# Side-chain swaps in a nanobody designed against a NinB family protein

Target, a NinB family protein from Xanthomonadales: MKLATESDRTRFIAFVQGQPLPLDVDCKPWRKSRSNDQNAMLWAMYAPLAEHMGYDAEDVHEWMCGHFWGWKDIKVPKTPRNPEGLASVPMRSTTRDENGKRNVIDKATFSKFVEMVDRVAAQAGVFIPMREAA

Starting nanobody: QVQLVESGGGLVQAGGSLRLSCAASGFNFAISIMGWYRQAPGKQRELVAAIDVLGNTEYADFVEGRFTISRGNAKNTVYLQMNSLSVEDTAVYYCATLVPGPGGLGYRYWGQGTQVTVSS

In silico complex, binder last:
């Protein structure tokens, strides 16, 4: 949730006052990392890919991050199909480094990431309507 | 159901060649990473070669330019061309894939393996 105005702050305070205790709240200064148009374009590109893959857009995003930066293994619950209890996650994302600390990639790297997404879609036979912001 | 079926293994003289194939089904092959691993008796399974969705390849140092991984998306098949084989290449060779799954995680699946034996 973003608190952009004094009215937003007032509504949030009223909400918190109505909540039972104990309550865990985390607040931090809002910061712009990339333009909203660039993020909207990227997530629009995921829609046809997500439909093709049979996953949601968040899962597609994670897969693309792994494809761009590589994967690392993590422990997950063991099952008969996964007896070693291992899965792979991306080394980092567009907004977080290897340690999970917020680290937003620059515009040049973001453009290369979008280019990779477009090429993966083409390889999979998925059409993505181009919307160049150049 | 993910299935990986290796073929093309066997006995070959040192200096010879073999071509391994891995037929894949039960997942979206075109968007999955494919690879070959090997395991000699008493040793840990080790990466031999990998190929990503865009055709970029990675090879273990011990390959030294002797092996070539490729993929045929139309046939859902990944290949390993092995040339200039030596006794040290004797192992069970496994096809492997990394498939996107729940929560955006990658899940690795293995074939049953094919034996490669290099005689001196």
């Amino acid at each position: 949730m973003k608190l952009a105005t004094e009215s937003d702050r007032t509504r949030f305070i009223a909400f918190v006052q109505g909540q039972p205790l104990p309550l865990d709240v985390d607040c931090k200064p809002w910061r712009k990392s990339r333009s909203n148009d660039q993020n909207a374009m990227l997530w629009a590109m995921y829609a046809p890919l997500a439909e093709h893959m049979g996953y949601d857009a968040e899962d597609v995003h994670e897969w693309m991050c792994g494809h761009f930066w590589g994967w690392k293994d993590i422990k997950v619950p063991k099952t008969p199909r996964n007896p070693e209890g291992l899965a792979s996650v991306p080394m980092r994302s567009t907004t977080r480094d290897e340690n999970g600390k917020r680290n937003v990639i620059d515009k040049a790297t973001f453009s290369k990431f979008v280019e990779m997404v477009d090429r993966v879609a083409a390889q999979a036979g998925v059409f993505i309507p181009m919307r160049e912001a150049a | 159901q993910v299935q990986l079926v290796e073929s093309g293994g066997g006995l070959v003289q040192a200096g010879g060649s073999l071509r391994l194939s891995c037929a894949a089904s039960g997942f979206n092959f075109a968007i999955s990473i494919m690879g070959w691993y090997r395991q000699a008796p008493g040793k840990q399974r080790e990466l031999v070669a990998a190929i990503d969705v865009l055709g970029n390849t990675e090879y273990a140092d011990f390959v030294e330019g002797r092996f070539t991984i490729s993929r045929g998306n139309a046939k859902n098949t990944v290949y390993l061309q092995m040339n200039s084989l030596s006794v040290e290449d004797t192992a069970v060779y496994y096809c492997a894939t990394l498939v996107p799954g729940p929560g955006g995680l990658g899940y690795r699946y293995w074939g049953q393996g094919t034996q490669v034996t290099v005689s001196s």

The site spans target helices, which carry Y55, D59, W63, H67, R119 and V120, and target strands, which carry W71, A87 and S88. The binder's CDR2 meets the helices, while CDR1 and CDR3 touch both regions. Residues are numbered sequentially along each chain, not by an antibody scheme.

All structures and effects on binding come from computation rather than experiment. Each variant is made from, and compared with, the parent sequence, meaning the best design so far.

## CDR3 backbone contacts and the CDR2 leucine

After P100V and G106N, the binder is predicted to hold the target far more loosely than the parent sequence does. In the parent, binder P100 rests against target M53, Y55 and W63 and makes a backbone hydrogen bond to Y55, while binder G106 pairs with the backbone of target S88. The variant cannot be placed reliably. Losing either proline's rigidity or glycine's compactness could disturb the loop.

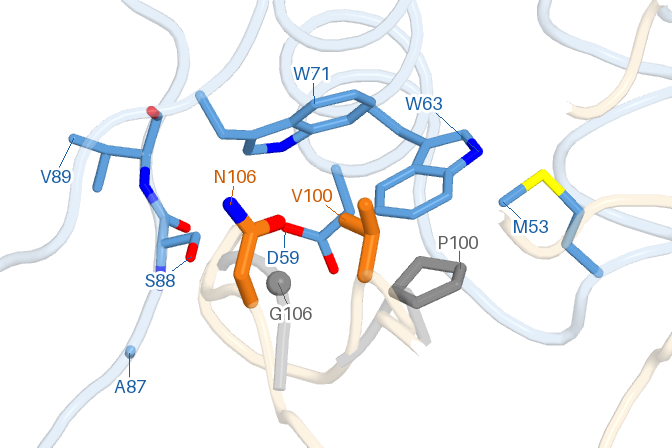
P100V and G106N laid onto the parent's pose near target M53, W63 and S88, with old side chains gray, new ones orange and target residues blue. In every panel, a dashed line is a polar contact in that particular model; the description keeps to bonds found in a majority of the models.

The L54A variant is predicted to be a weaker binder than the parent sequence. Binder L54 lies against target R119 and V120, and with alanine there the binding geometry becomes uncertain. A methyl group is probably too short to cover the valine and the aliphatic stem of the arginine.

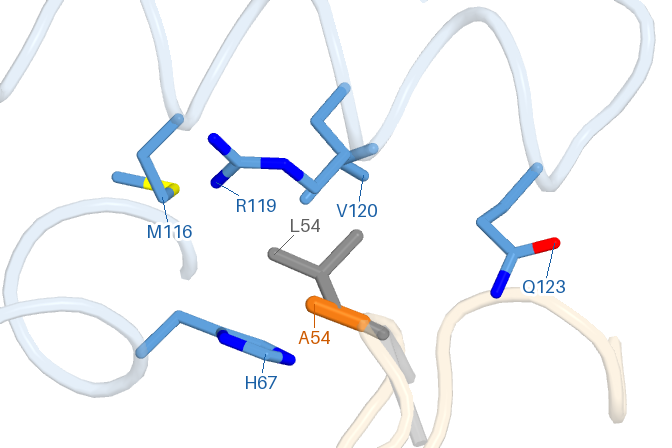
L54A beside target H67, M116, R119 and V120.

If the binder acquires L105W and G106N, the complex is expected to be much less stable. Binder L105 originally contacts target A87 and V89, on either side of the backbone bond between binder G106 and target S88. No dependable arrangement emerges for the variant. The larger side chains may obstruct this pairing, though neither swap is tested alone.

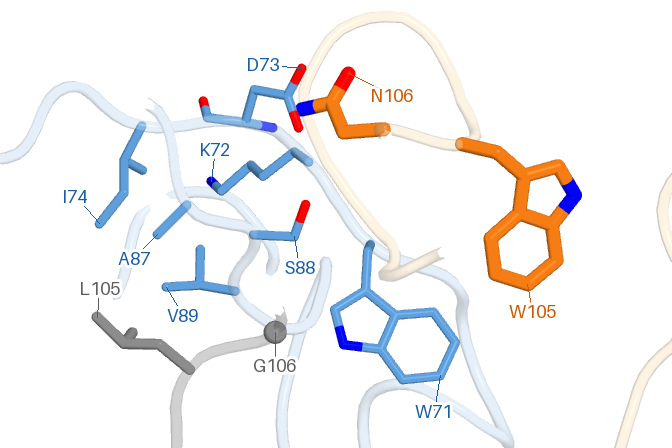
L105W and G106N laid onto the parent's pose near target W71, A87, S88 and V89.

## CDR3 beside target Y55 and W63

With V99T and P102R, the modelled binder grips the target more tightly than the parent sequence does. Binder residue 99 only grazes target W63, as valine or threonine. Binder P102 scarcely reaches target Y55, whereas R102 lies against it and hydrogen-bonds to the backbone of target G54. Arginine's reach and polar tip plausibly help, although a contribution from T99 cannot be excluded. Both swaps are carried forward.

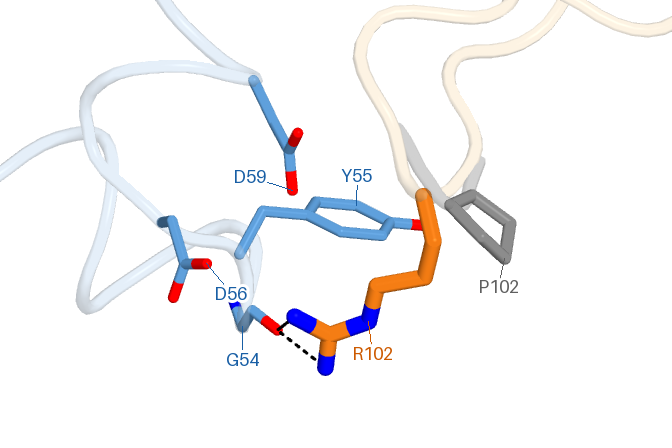
P102R beside target G54, Y55, D56 and D59.

Built from this new parent sequence, the G106A variant is the stronger binder in the prediction. Binder A106 keeps the backbone bond to target S88 and adds contact with target W63. Binder I33 and L54 also gain contact with target H67, and binder V53 forms a backbone hydrogen bond to it. The methyl group appears to fill a small space beside the tryptophan without upsetting the strand pairing. The swap is kept.

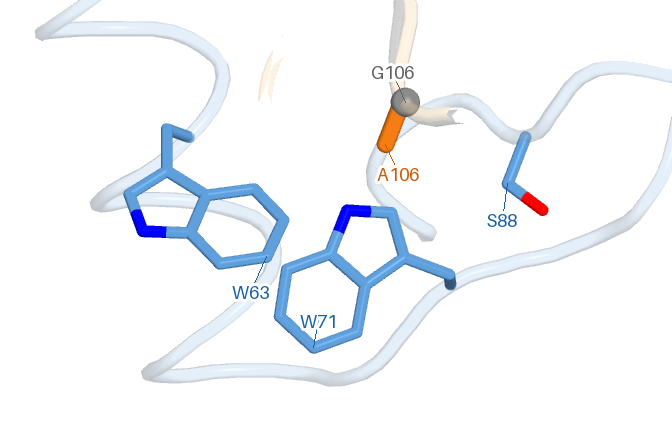
G106A among target W63, W71 and S88.

## The surface around target W63 and H67

Should the binder take on V53Y and G104R, the computed complex is far less stable. In the parent sequence, binder V53 nestles among target H67, V120 and Q123, and binder G104 makes a backbone hydrogen bond to target D59. The variant's position on the target is unresolved. Tyrosine may overfill the valine's space, or arginine may disfavor a loop shape that glycine allows.

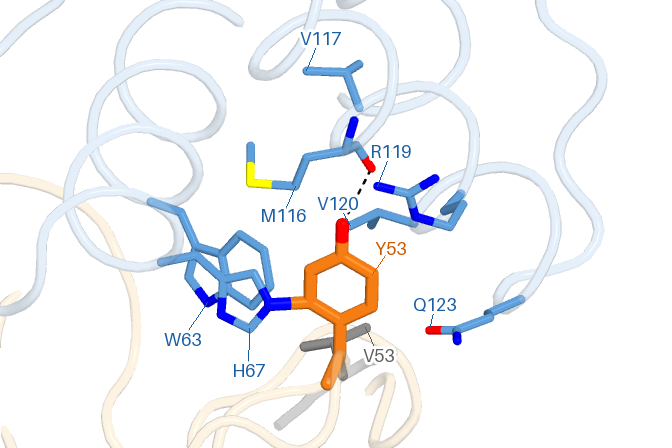
V53Y among target W63, H67, V120 and Q123.

After P100A and A106V, the predicted hold on the target is much looser than that of the parent sequence. Binder A100 retains proline's contacts with target Y55 and W63, and binder V106 keeps alanine's while also pressing against target W71 and S88. These local contacts do not explain the drop. Elsewhere, binder V53 loses its hydrogen bond to target H67, binder L54 leaves that histidine, and binder L98 leaves target W63, suggesting a shift in how the nanobody sits.

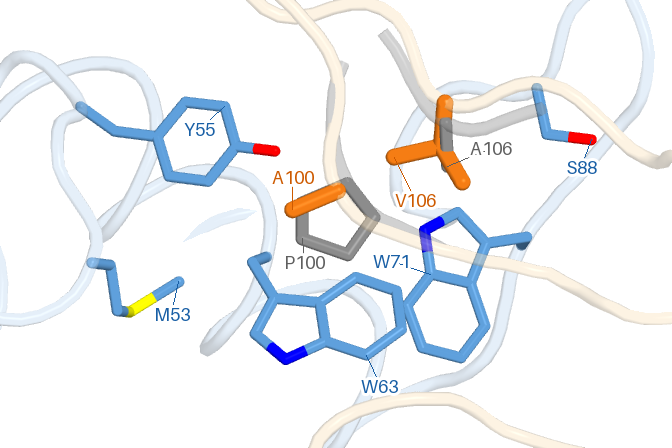
P100A and A106V near target Y55, W63, W71 and S88.

The variant combining S32D and P100T is modelled as a much weaker binder than the parent sequence. Binder residue 32 only brushes target W63 before and after. Binder T100 touches target D59 but gives up proline's contacts with target Y55 and W63, including the backbone bond. Binder I31 gains contact with target W63, while binder D52 and V53 lose interactions with target H67. Removing the proline ring from its aromatic neighbors is a likely cost, though the new charge may also matter.

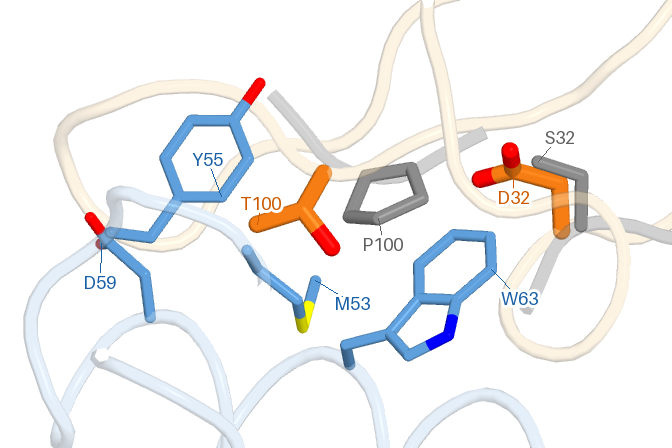
S32D and P100T near target M53, Y55, D59 and W63.

Assuming the binder acquires I33Q and L98T, the complex is predicted to be far less stable. Binder I33 and L98 both contact target W63 and W71, with I33 also reaching target H67. Of these partners, Q33 keeps only H67 and T98 only W71. Binder A106 gains target W71, but CDR2 loses interactions with the histidine. Polar side chains seem poorly suited to covering these tryptophan rings.

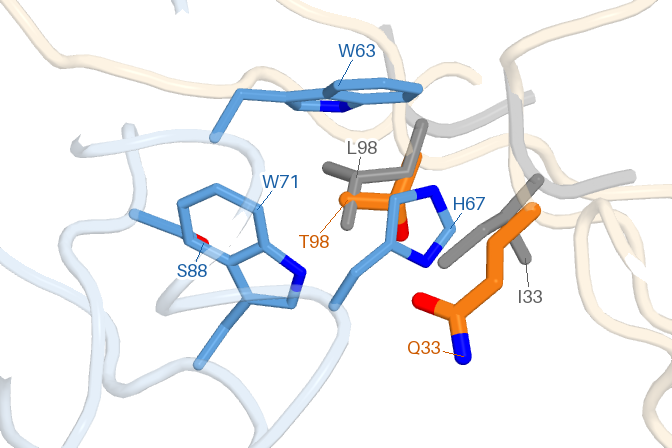
I33Q and L98T beside target W63, H67 and W71.

## CDR2 at the helices and CDR3 along the strands

With L54F and G101V, the binder is expected to hold on more loosely than the parent sequence does. Binder F54 keeps target R119 and V120 but trades H67 for M116, and binder residue 101 remains peripheral. The backbone bond from binder I31 moves from target W63 to H67, which loses contact with binder I33 and D52. The aromatic ring may rearrange this region at a cost that new contacts elsewhere do not repay.

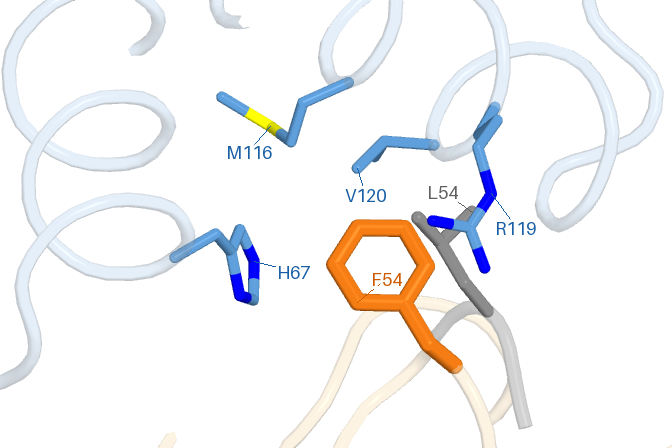
L54F among target H67, M116, R119 and V120.

The variant with L54V and Y107N is a weaker predicted binder than the parent sequence. Binder V54 still touches target R119 and V120 but no longer reaches H67. Binder Y107 leans on target A87, whereas N107 has no lasting partner. Both swaps reduce nonpolar surface, which may outweigh the added contacts of binder A106 with target W71 and S88.

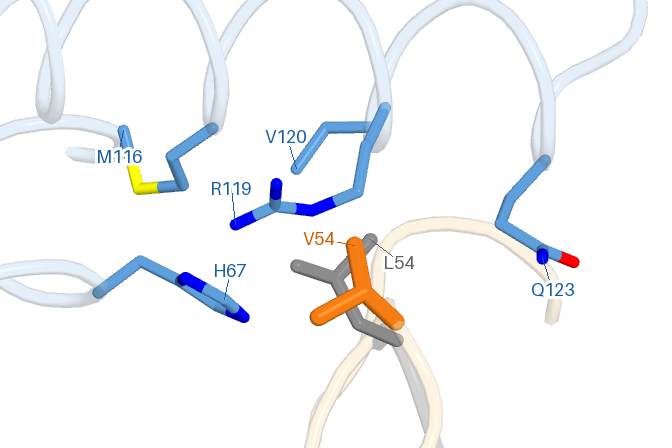
L54V near target H67, R119 and V120.

If the binder takes on V53A and L105R, the modelled complex is more stable. Binder A53 loses contact with target Q123 but keeps H67 and V120. Binder L105 touches only target A87 in the parent sequence, while R105 also extends to target I74 and V76, probably using its long aliphatic stem. Binder I31 and L54 gain target V120 and M116, respectively, and framework N73 hydrogen-bonds to target Q123, although binder I33 leaves target H67. The two swaps cannot be credited separately, and both enter the parent sequence.

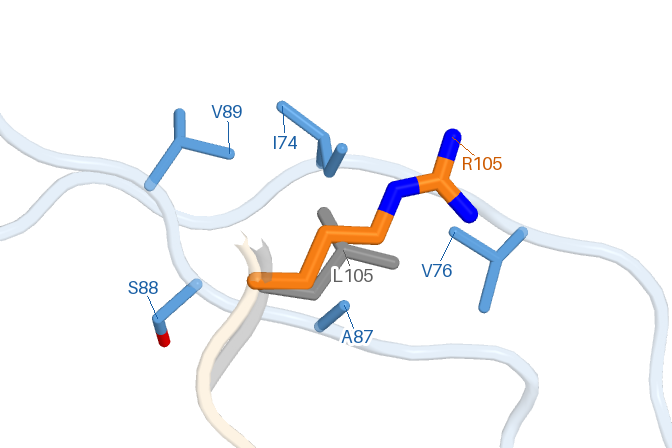
L105R beside target I74, V76 and A87.

After R105L and Y107P, the computed grip on the target is far looser than that of the updated parent sequence. Binder R105 and Y107 both contact target A87 in the parent, and the variant yields no trustworthy placement. Since earlier parents accommodate L105, proline is the likelier cause: it may distort the backbone next to the bond between binder A106 and target S88.

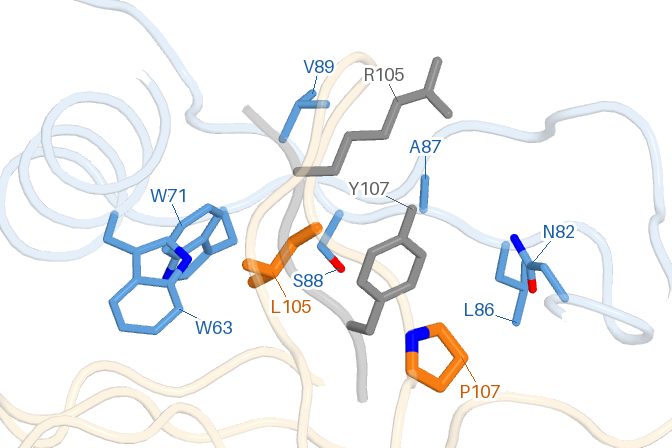
R105L and Y107P near target W71, A87, S88 and V89.

The variant carrying N28L and L54Y is predicted to bind much more weakly than the parent sequence. Binder residue 28 touches target M53 either way. Binder Y54 keeps target H67, M116 and R119 and hydrogen-bonds to the M116 backbone, but loses V120. Binder A53 gains a backbone bond to target Q123, while binder R105 loses target I74. The new polar contacts may not compensate for the lost nonpolar ones, though the size of the drop is unexplained.

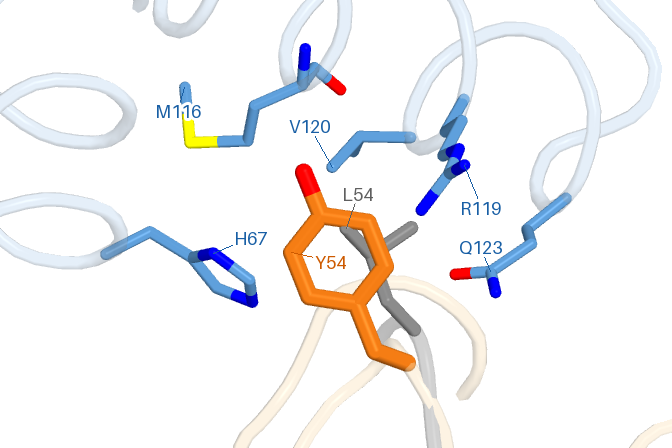
L54Y among target H67, M116, R119 and V120.

## The CDR3 tip at target D59

Should the binder acquire R102L and G104Y, the complex is expected to be much less stable. Binder L102 merely skims target D59, lacking arginine's hydrogen bond to target G54 and its contact with Y55. Binder Y104 keeps its backbone bond and lies against target E58, D59 and E62, and binder R108 gains a salt bridge to target D73. However, binder G103 loses its backbone bond to target D59. The original anchoring of the tip seems to matter more than the added contacts.

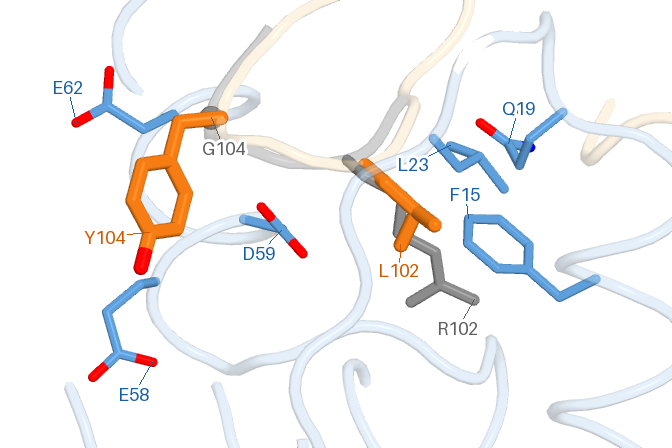
R102L and G104Y near target E58, D59 and E62, with the parent laid onto the variant's pose.

## The interface as a whole

The best design carries V53A, V99T, P102R, L105R and G106A. Its interface is modelled with confidence, and it is predicted to bind far better than the starting nanobody.

Final sequence: QVQLVESGGGLVQAGGSLRLSCAASGFNFAISIMGWYRQAPGKQRELVAAIDALGNTEYADFVEGRFTISRGNAKNTVYLQMNSLSVEDTAVYYCATLTPGRGGRAYRYWGQGTQVTVSS

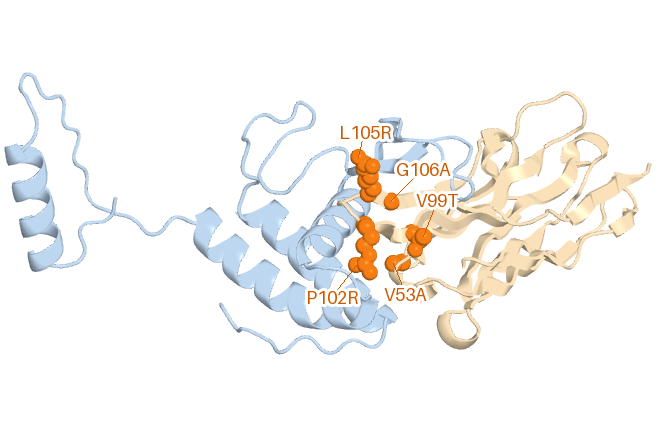
The final complex, with the target pale blue, the binder pale orange and side chains that differ from the start as orange spheres.

The predictions favor a binder that covers target W63 and W71 with closely fitting nonpolar side chains, supplied here by I33, L98, P100 and A106. In CDR2, they favor a small residue at 53 and leucine at 54, facing target H67 and V120. The clearest preferences, each from a single swap, are alanine over glycine at 106 and leucine over alanine at 54. The others are inferred from paired swaps.

In CDR3, the favored design uses long arginines at 102 and 105 to reach target Y55 and the I74 and V76 patch, respectively. It also preserves backbone hydrogen bonds from binder P100 to target Y55, from glycines 103 and 104 to target D59, and from binder A106 to target S88.

The predictions argue against aromatic residues at binder 53 or 54, shorter ones at 54, polar ones at 33 and 98, and anything larger than alanine at 106. Variants replacing binder P100, G104 or Y107 also fare poorly. Extra contacts appear to help most when the nonpolar center and the backbone bonds stay intact.